# Designing a minibinder against a Cro/CI family transcriptional regulator

The binder covers a mostly helical surface on a Cro/CI family transcriptional regulator from Enterobacteriaceae. Aliphatic and aromatic side chains share this surface with polar groups and adjoining loops.

Target sequence: MNIAQHLAATLKTLRQQRGWSLSRLAEETGVSKAMLGQIERNESSPTVATLWKIATGLNVPFSAFIVRTPAPRPPRLIRSSRRWW

Starting design, a 79-residue minibinder: SNDDDDDDDAANAAADNNEDADLAGFNIARLIRATEPTIRDLRRRLRRADGELAELIRQLLRMLERFLRKLRRRLAASQ

In silico complex, binder last:
């Protein structure tokens, strides 16, 4: 499987779990709405810098992008309270 | 401006995927310190993975290793 397909599905899942629009995700991450949409539709592969911005805005560790998307169990538990500043 | 403008304005995705602009907004040394342990963790996970997961981890590791080399180059140039 292609990493871009996996990232697209994972991003969509993480956003939908929060009930966020693409506009809200753009605001929280600093990544343009157009780019986020292209990533979710597997039309563009994000750079690592973009992935770090997305993880920070979602408040998840970078490893959240590796967990399989169809049944993700994001580590949103309070035990992991480290934040990426 | 005030509300969600939830449109199909997906036409202009220029420049936001530009790593140079993104890196100007980050502390490079801090990114290196975050990226190094991420690579180590993924290498550990790769040893226990197989099939499709191993392929995904390998692809992400290549991206991160390239990224780390780029970060170190930029840090050295800034000093």
């Amino acid at each position: 499987m292609n990493i871009a397909q996996h990232l697209a599905a994972t991003l969509k899942t993480l956003r939908q779990q929060r009930g966020w629009s693409l506009s809200r995700l753009a605001e929280e991450t600093g990544v343009s709405k157009a780019m986020l949409g292209q990533i979710e539709r597997n039309e563009s592969s994000p750079t690592v810098a973009t992935l770090w911005k997305i993880a920070t805005g979602l408040n998840v560790p970078f490893s959240a992008f590796i967990v399989r998307t169809p049944a993700p169990r994001p580590p949103r538990l309070i035990r992991s309270s480290r934040r990426w500043w | 401006s005030n509300d969600d403008d939830d449109d199909d304005d997906a036409a202009n995705a220029a420049a936001d995927n530009n790593e140079d602009a993104d890196l100007a907004g980050f502390n490079i040394a801090r990114l290196i310190r975050a990226t190094e342990p991420t690579i180590r963790d993924l290498r550990r996970r790769l040893r226990r993975a197989d099939g499709e997961l191993a392929e995904l981890i390998r692809q992400l590791l290549r991206m991160l290793e390239r990224f780390l080399r780029k970060l170190r180059r930029r840090l050295a140039a800034s000093q």

All structures and binding effects here are model predictions, and experiments might show something different. Each variant is compared with the parent sequence, meaning the best design up to that point. Mutations are always in the binder.

## T38→K

T38→K is expected to hurt binding badly. On the binder's second helix, T38 rests against target F62. Lysine keeps that contact and reaches target W52, while binder L31 loses its own contact with W52. A long, charged side chain probably fits poorly among these aromatic rings.

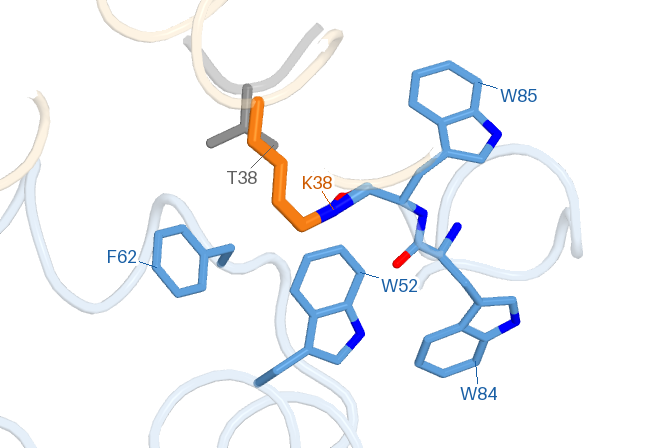
T38→K beside target W52, F62, W84 and W85, with the old side chain gray, the new one orange and target residues blue. Throughout, dashed lines are the polar contacts of just the one model drawn; the description keeps to bonds found in a majority of the models.

## L64→N

The prediction for L64→N is a large setback. Leucine, on the third helix, touches target V48 and F62, whereas asparagine retains only F62. Binder N17 and Q59 also lose hydrogen bonds to the target backbone. An amide may be costly to bury beside these nonpolar residues.

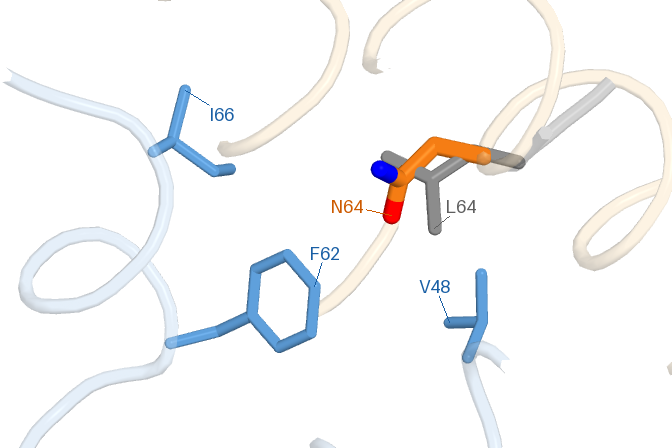
L64→N with target V48, F62 and I66.

## L64→F

L64→F is also expected to hurt, though less severely. The ring still meets target V48 and F62, but nearby contacts rearrange: binder I57, L60 and F67 lose target I66, F62 and A49, respectively, while L60 gains I3. The extra bulk may displace its neighbors.

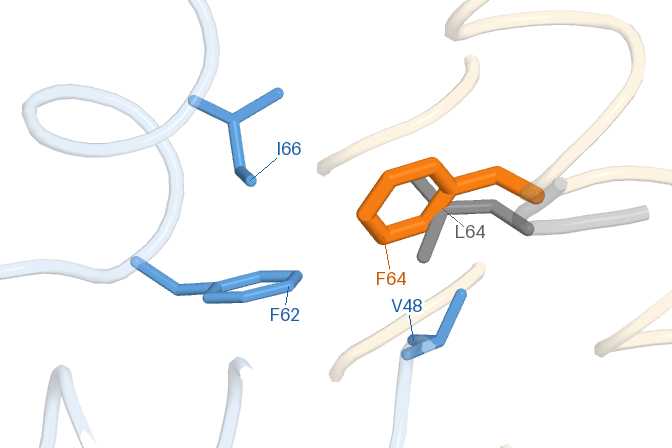
L64→F with target V48, F62 and I66.

## G25→Q

G25→Q is expected to help, and it joins the parent sequence. Neither residue at this first-helix position touches the target consistently, and binder L64 loses contact with target V48, so the contacts do not explain the gain. Glutamine may stabilize the helix better than flexible glycine.

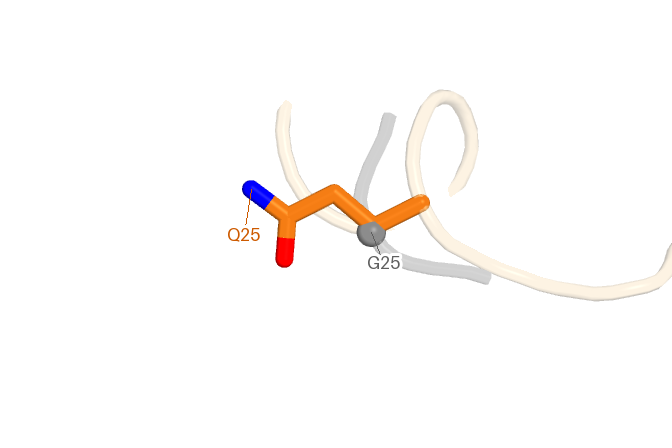
G25→Q, with no target residue near enough to draw.

## L60→I

Predicted binding suffers greatly with L60→I. Both isomers touch target I3 and I66 from the third helix, and binder L64 even regains target V48. The contacts offer no clear cause, although isoleucine's branch next to the backbone could suit this helical site poorly.

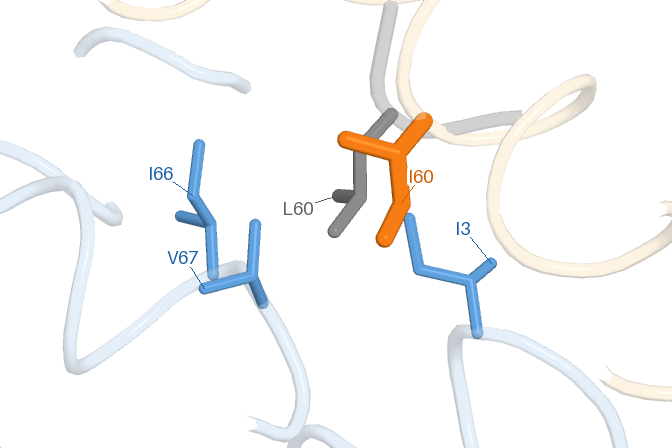
L60→I with target I3, I66 and V67.

## N17→A

N17→A is expected to hurt. From the first helix, asparagine touches target M35 and hydrogen-bonds to T50 and the backbone of S45 and T47. Alanine keeps none of this, and binder D16 loses its hydrogen bond to target S32. The amide appears to anchor this end of the parent sequence.

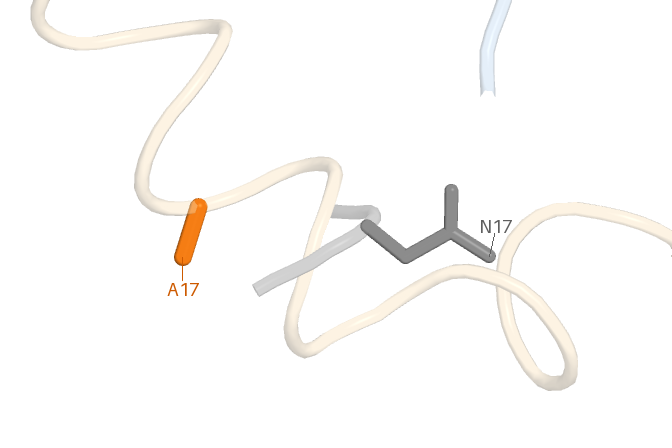
N17→A with the old binder overlaid on the new pose and no target residue near enough to draw.

## D22→E + F67→W

Together, D22→E + F67→W are expected to hurt substantially. On the first helix, D22 forms a salt bridge with target K53, but E22 makes no lasting contact here. On the third, tryptophan keeps phenylalanine's partners, target V48, A49 and W52. Binder E19 loses target A49, and binder N17 its bond to T50. The larger ring might unseat the first helix, but the two effects cannot be separated.

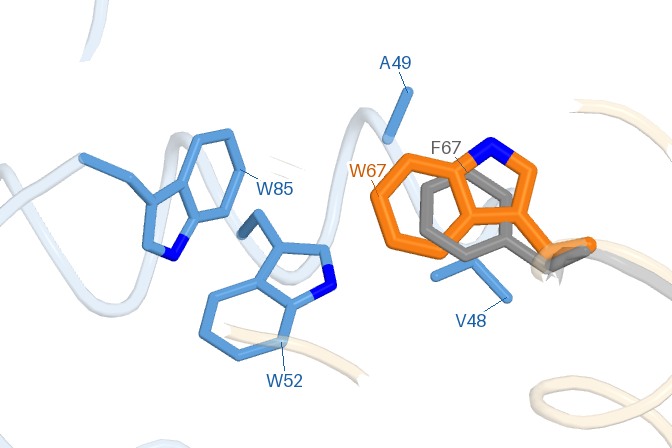
F67→W with target V48, A49, W52 and W85.

## I57→L + M63→A

A large predicted loss follows I57→L + M63→A, both in the third helix. Either residue at 57 only grazes target I66. Replacing methionine with alanine removes most of the contact with target V48, and binder N17 loses its hydrogen bonds. Uncovering V48 is a plausible cause, though neither mutation is tested alone.

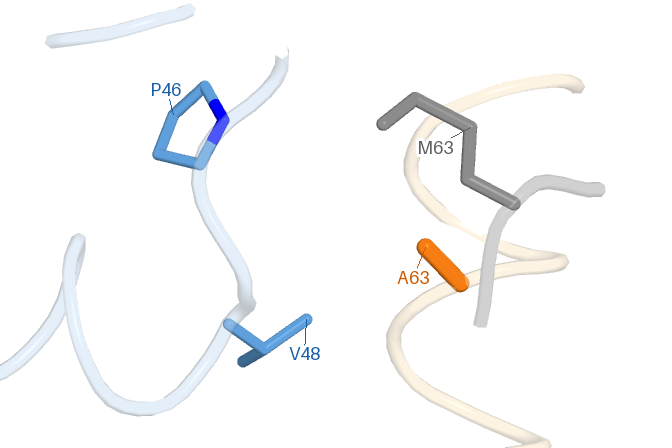
M63→A with target P46 and V48.

## L64→H

L64→H is expected to weaken binding sharply. Histidine touches target F62, just as leucine does in the current parent sequence, so the contacts leave the loss unexplained. A rigid, polar ring may be a poor match for this nonpolar spot.

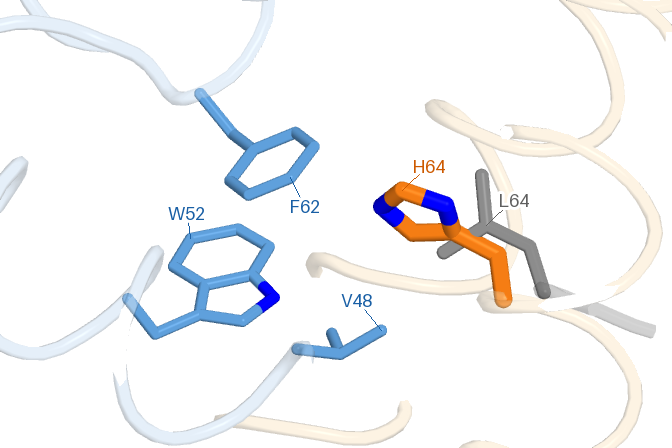
L64→H with target V48, W52 and F62, the old binder overlaid on the new pose.

## F26→M + Q59→Y

The pair F26→M + Q59→Y is expected to hurt. F26, in the loop after the first helix, lies against target K53, a contact methionine gives up. On the third helix, tyrosine still touches target I3 but lacks glutamine's hydrogen bond to its backbone. Binder N17 also loses bonds to target S45 and T50. Either mutation could be responsible.

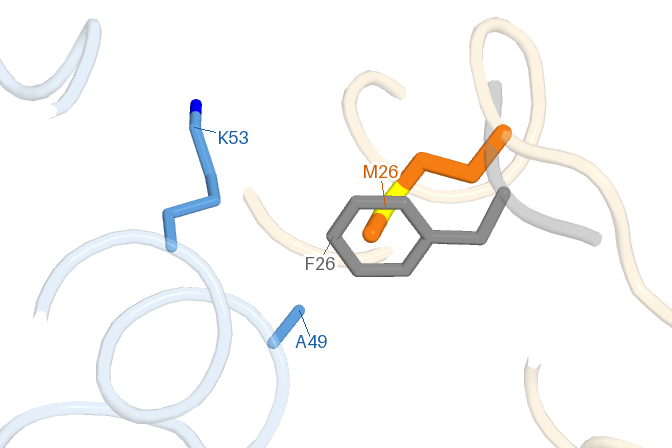
F26→M with target A49 and K53.

## R45→Y

R45→Y improves predicted binding and is carried forward. Both side chains reach target V67 from the second helix, and binder L56 gains a contact with target N2. An aromatic face probably covers the nonpolar valine better than a flexible, charged arginine does.

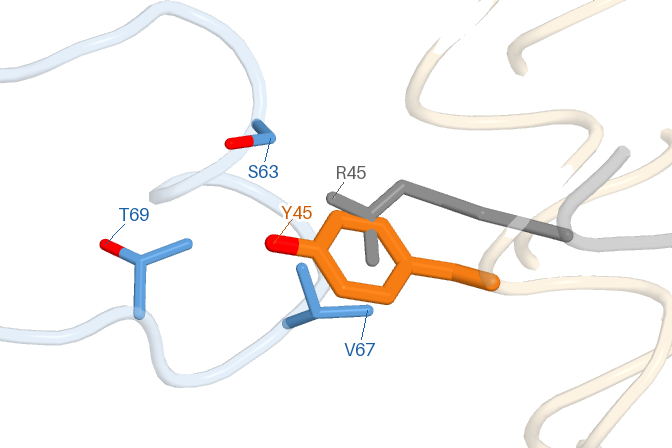
R45→Y with target S63, V67 and T69.

## F67→E

With F67→E, the expected damage is severe. Phenylalanine sits against target V48, A49 and W52, whereas with glutamate the binder cannot be placed reliably at all. Putting a charge where the ring was likely removes a central hydrophobic anchor.

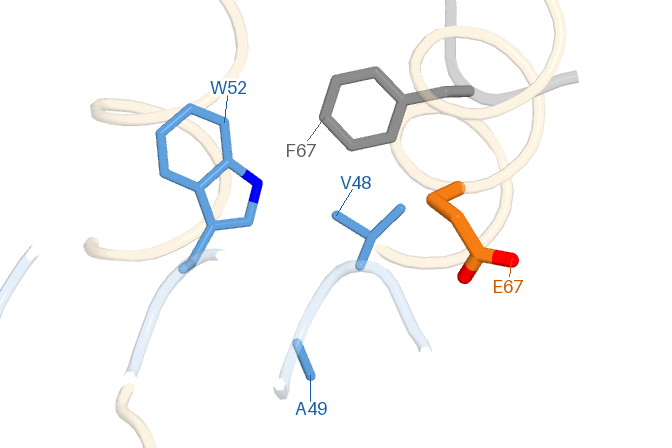
F67→E with target V48, A49 and W52.

## N17→A + Q25→I

N17→A + Q25→I is expected to hurt considerably. Alanine again forfeits the hydrogen bonds to target S45, T47 and T50, while isoleucine loses glutamine's faint contact with target W84 and W85. Binder D16, D22 and L31 lose contacts too. The drop exceeds that of N17→A alone, which suggests a cost at 25, although the parent sequence has changed in between.

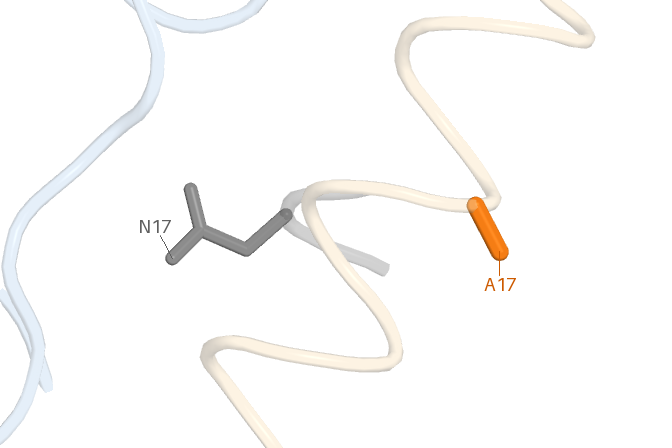
N17→A with the old binder overlaid on the new pose and no target residue close enough to show.

## D22→E + L64→T

D22→E + L64→T is expected to help, and both mutations enter the parent sequence. E22 keeps the salt bridge to target K53 and the contact with A49, and its longer reach adds hydrogen bonds to T47 and T50. Threonine only brushes target V48 and F62, while binder D16 and N17 give up some contacts.

The new hydrogen bonds are an attractive explanation, but neither mutation is isolated, and E22 made no such bonds alongside W67. Threonine's compact shape and methyl group may let it fit where asparagine, histidine and phenylalanine fared poorly.

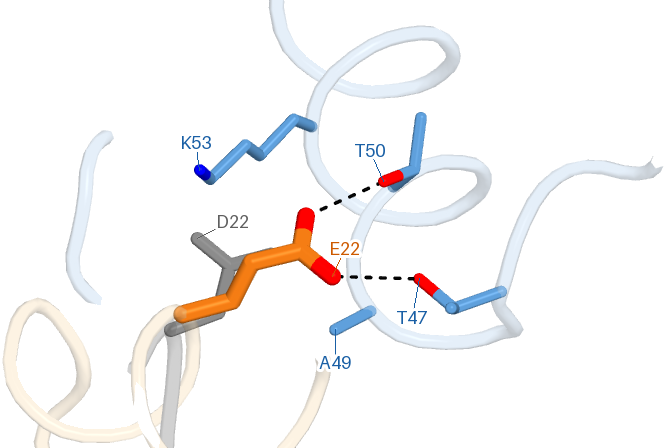
D22→E with target T47, A49, T50 and K53.

## T38→W

T38→W brings a steep fall in predicted binding. Tryptophan adds target V48 and W52 to threonine's contact with F62, but the binder shifts, and its E19 loses hydrogen bonds to the backbone of target V48 and A49. Taken with the lysine variant, this suggests there is room for only a small side chain.

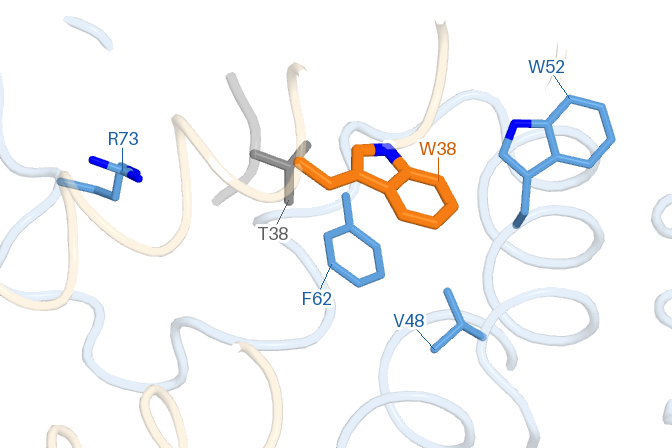
T38→W with target V48, W52, F62 and R73.

## F26→W

F26→W is expected to hurt. The larger ring keeps target K53 and also reaches A49, W52, W84 and W85. However, binder E22 loses A49 and its hydrogen bonds to target T47 and T50. The added surface apparently does not repay the disrupted polar contacts.

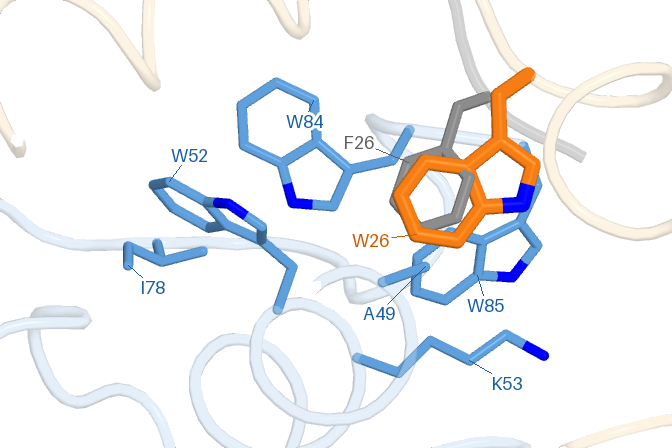
F26→W with target A49, W52, K53, I78, W84 and W85.

## F67→L

The expected cost of F67→L is large. Phenylalanine's contacts with target V48, A49 and W52 give way to a complex with no dependable arrangement. Since leucine is also nonpolar, the site seems to need the ring's size and flat shape as well.

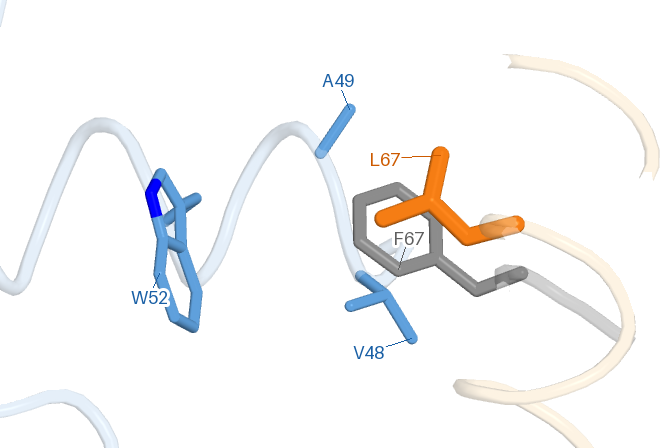
F67→L with target V48, A49 and W52.

## N27→D

N27→D leaves predicted binding essentially unchanged and is not kept. This loop position trades a glancing contact with target W85 for one with L77. It is probably too peripheral for the added charge to matter.

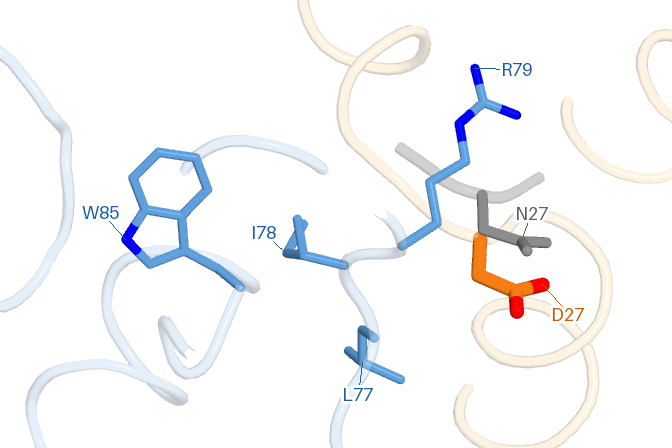
N27→D with target L77, I78, R79 and W85.

## The resulting design

The best design combines D22→E + G25→Q + R45→Y + L64→T. It is predicted to bind far better than the starting design, with a confidently modelled interface.

Final sequence: SNDDDDDDDAANAAADNNEDAELAQFNIARLIRATEPTIRDLRRYLRRADGELAELIRQLLRMTERFLRKLRRRLAASQ

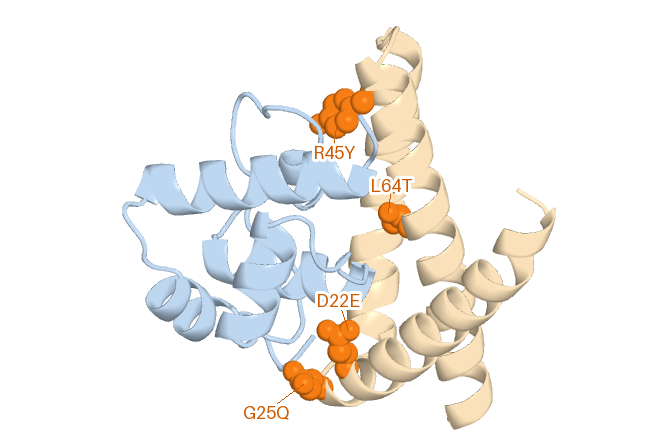
The final complex, with the target pale blue, the binder pale orange and side chains that differ from the start as orange spheres.

## What the target wants from a binder

The predictions favor closely fitted cover for the target's hydrophobic surface. On the binder, that means phenylalanine at 67 against V48, A49 and W52, leucine at 60 against F62 and I66, and a small residue such as threonine at 38 against F62. Tyrosine at 45 suits target V67. Binder L31 and A34 also cover target W52, M63 covers V48, and L56 and Q59 hold the target's N-terminal end, though none of these is tested alone.

At the polar edge, the favored design uses E19 to bond to the backbone of target V48 and A49, and E22 to engage T47, T50 and K53. E22 is supported only in combination with T64. Binder Q25 ends up hydrogen-bonded to K53, with F26 alongside. N17 matters in earlier parent sequences, although it is not among the final contacts.

The predictions argue against long or bulky residues at binder position 38, isoleucine at 60, asparagine or aromatic rings at 64, glutamate or leucine at 67, and tryptophan at 26. Here, a larger side chain that touches more of the target tends to cost its neighbors their contacts.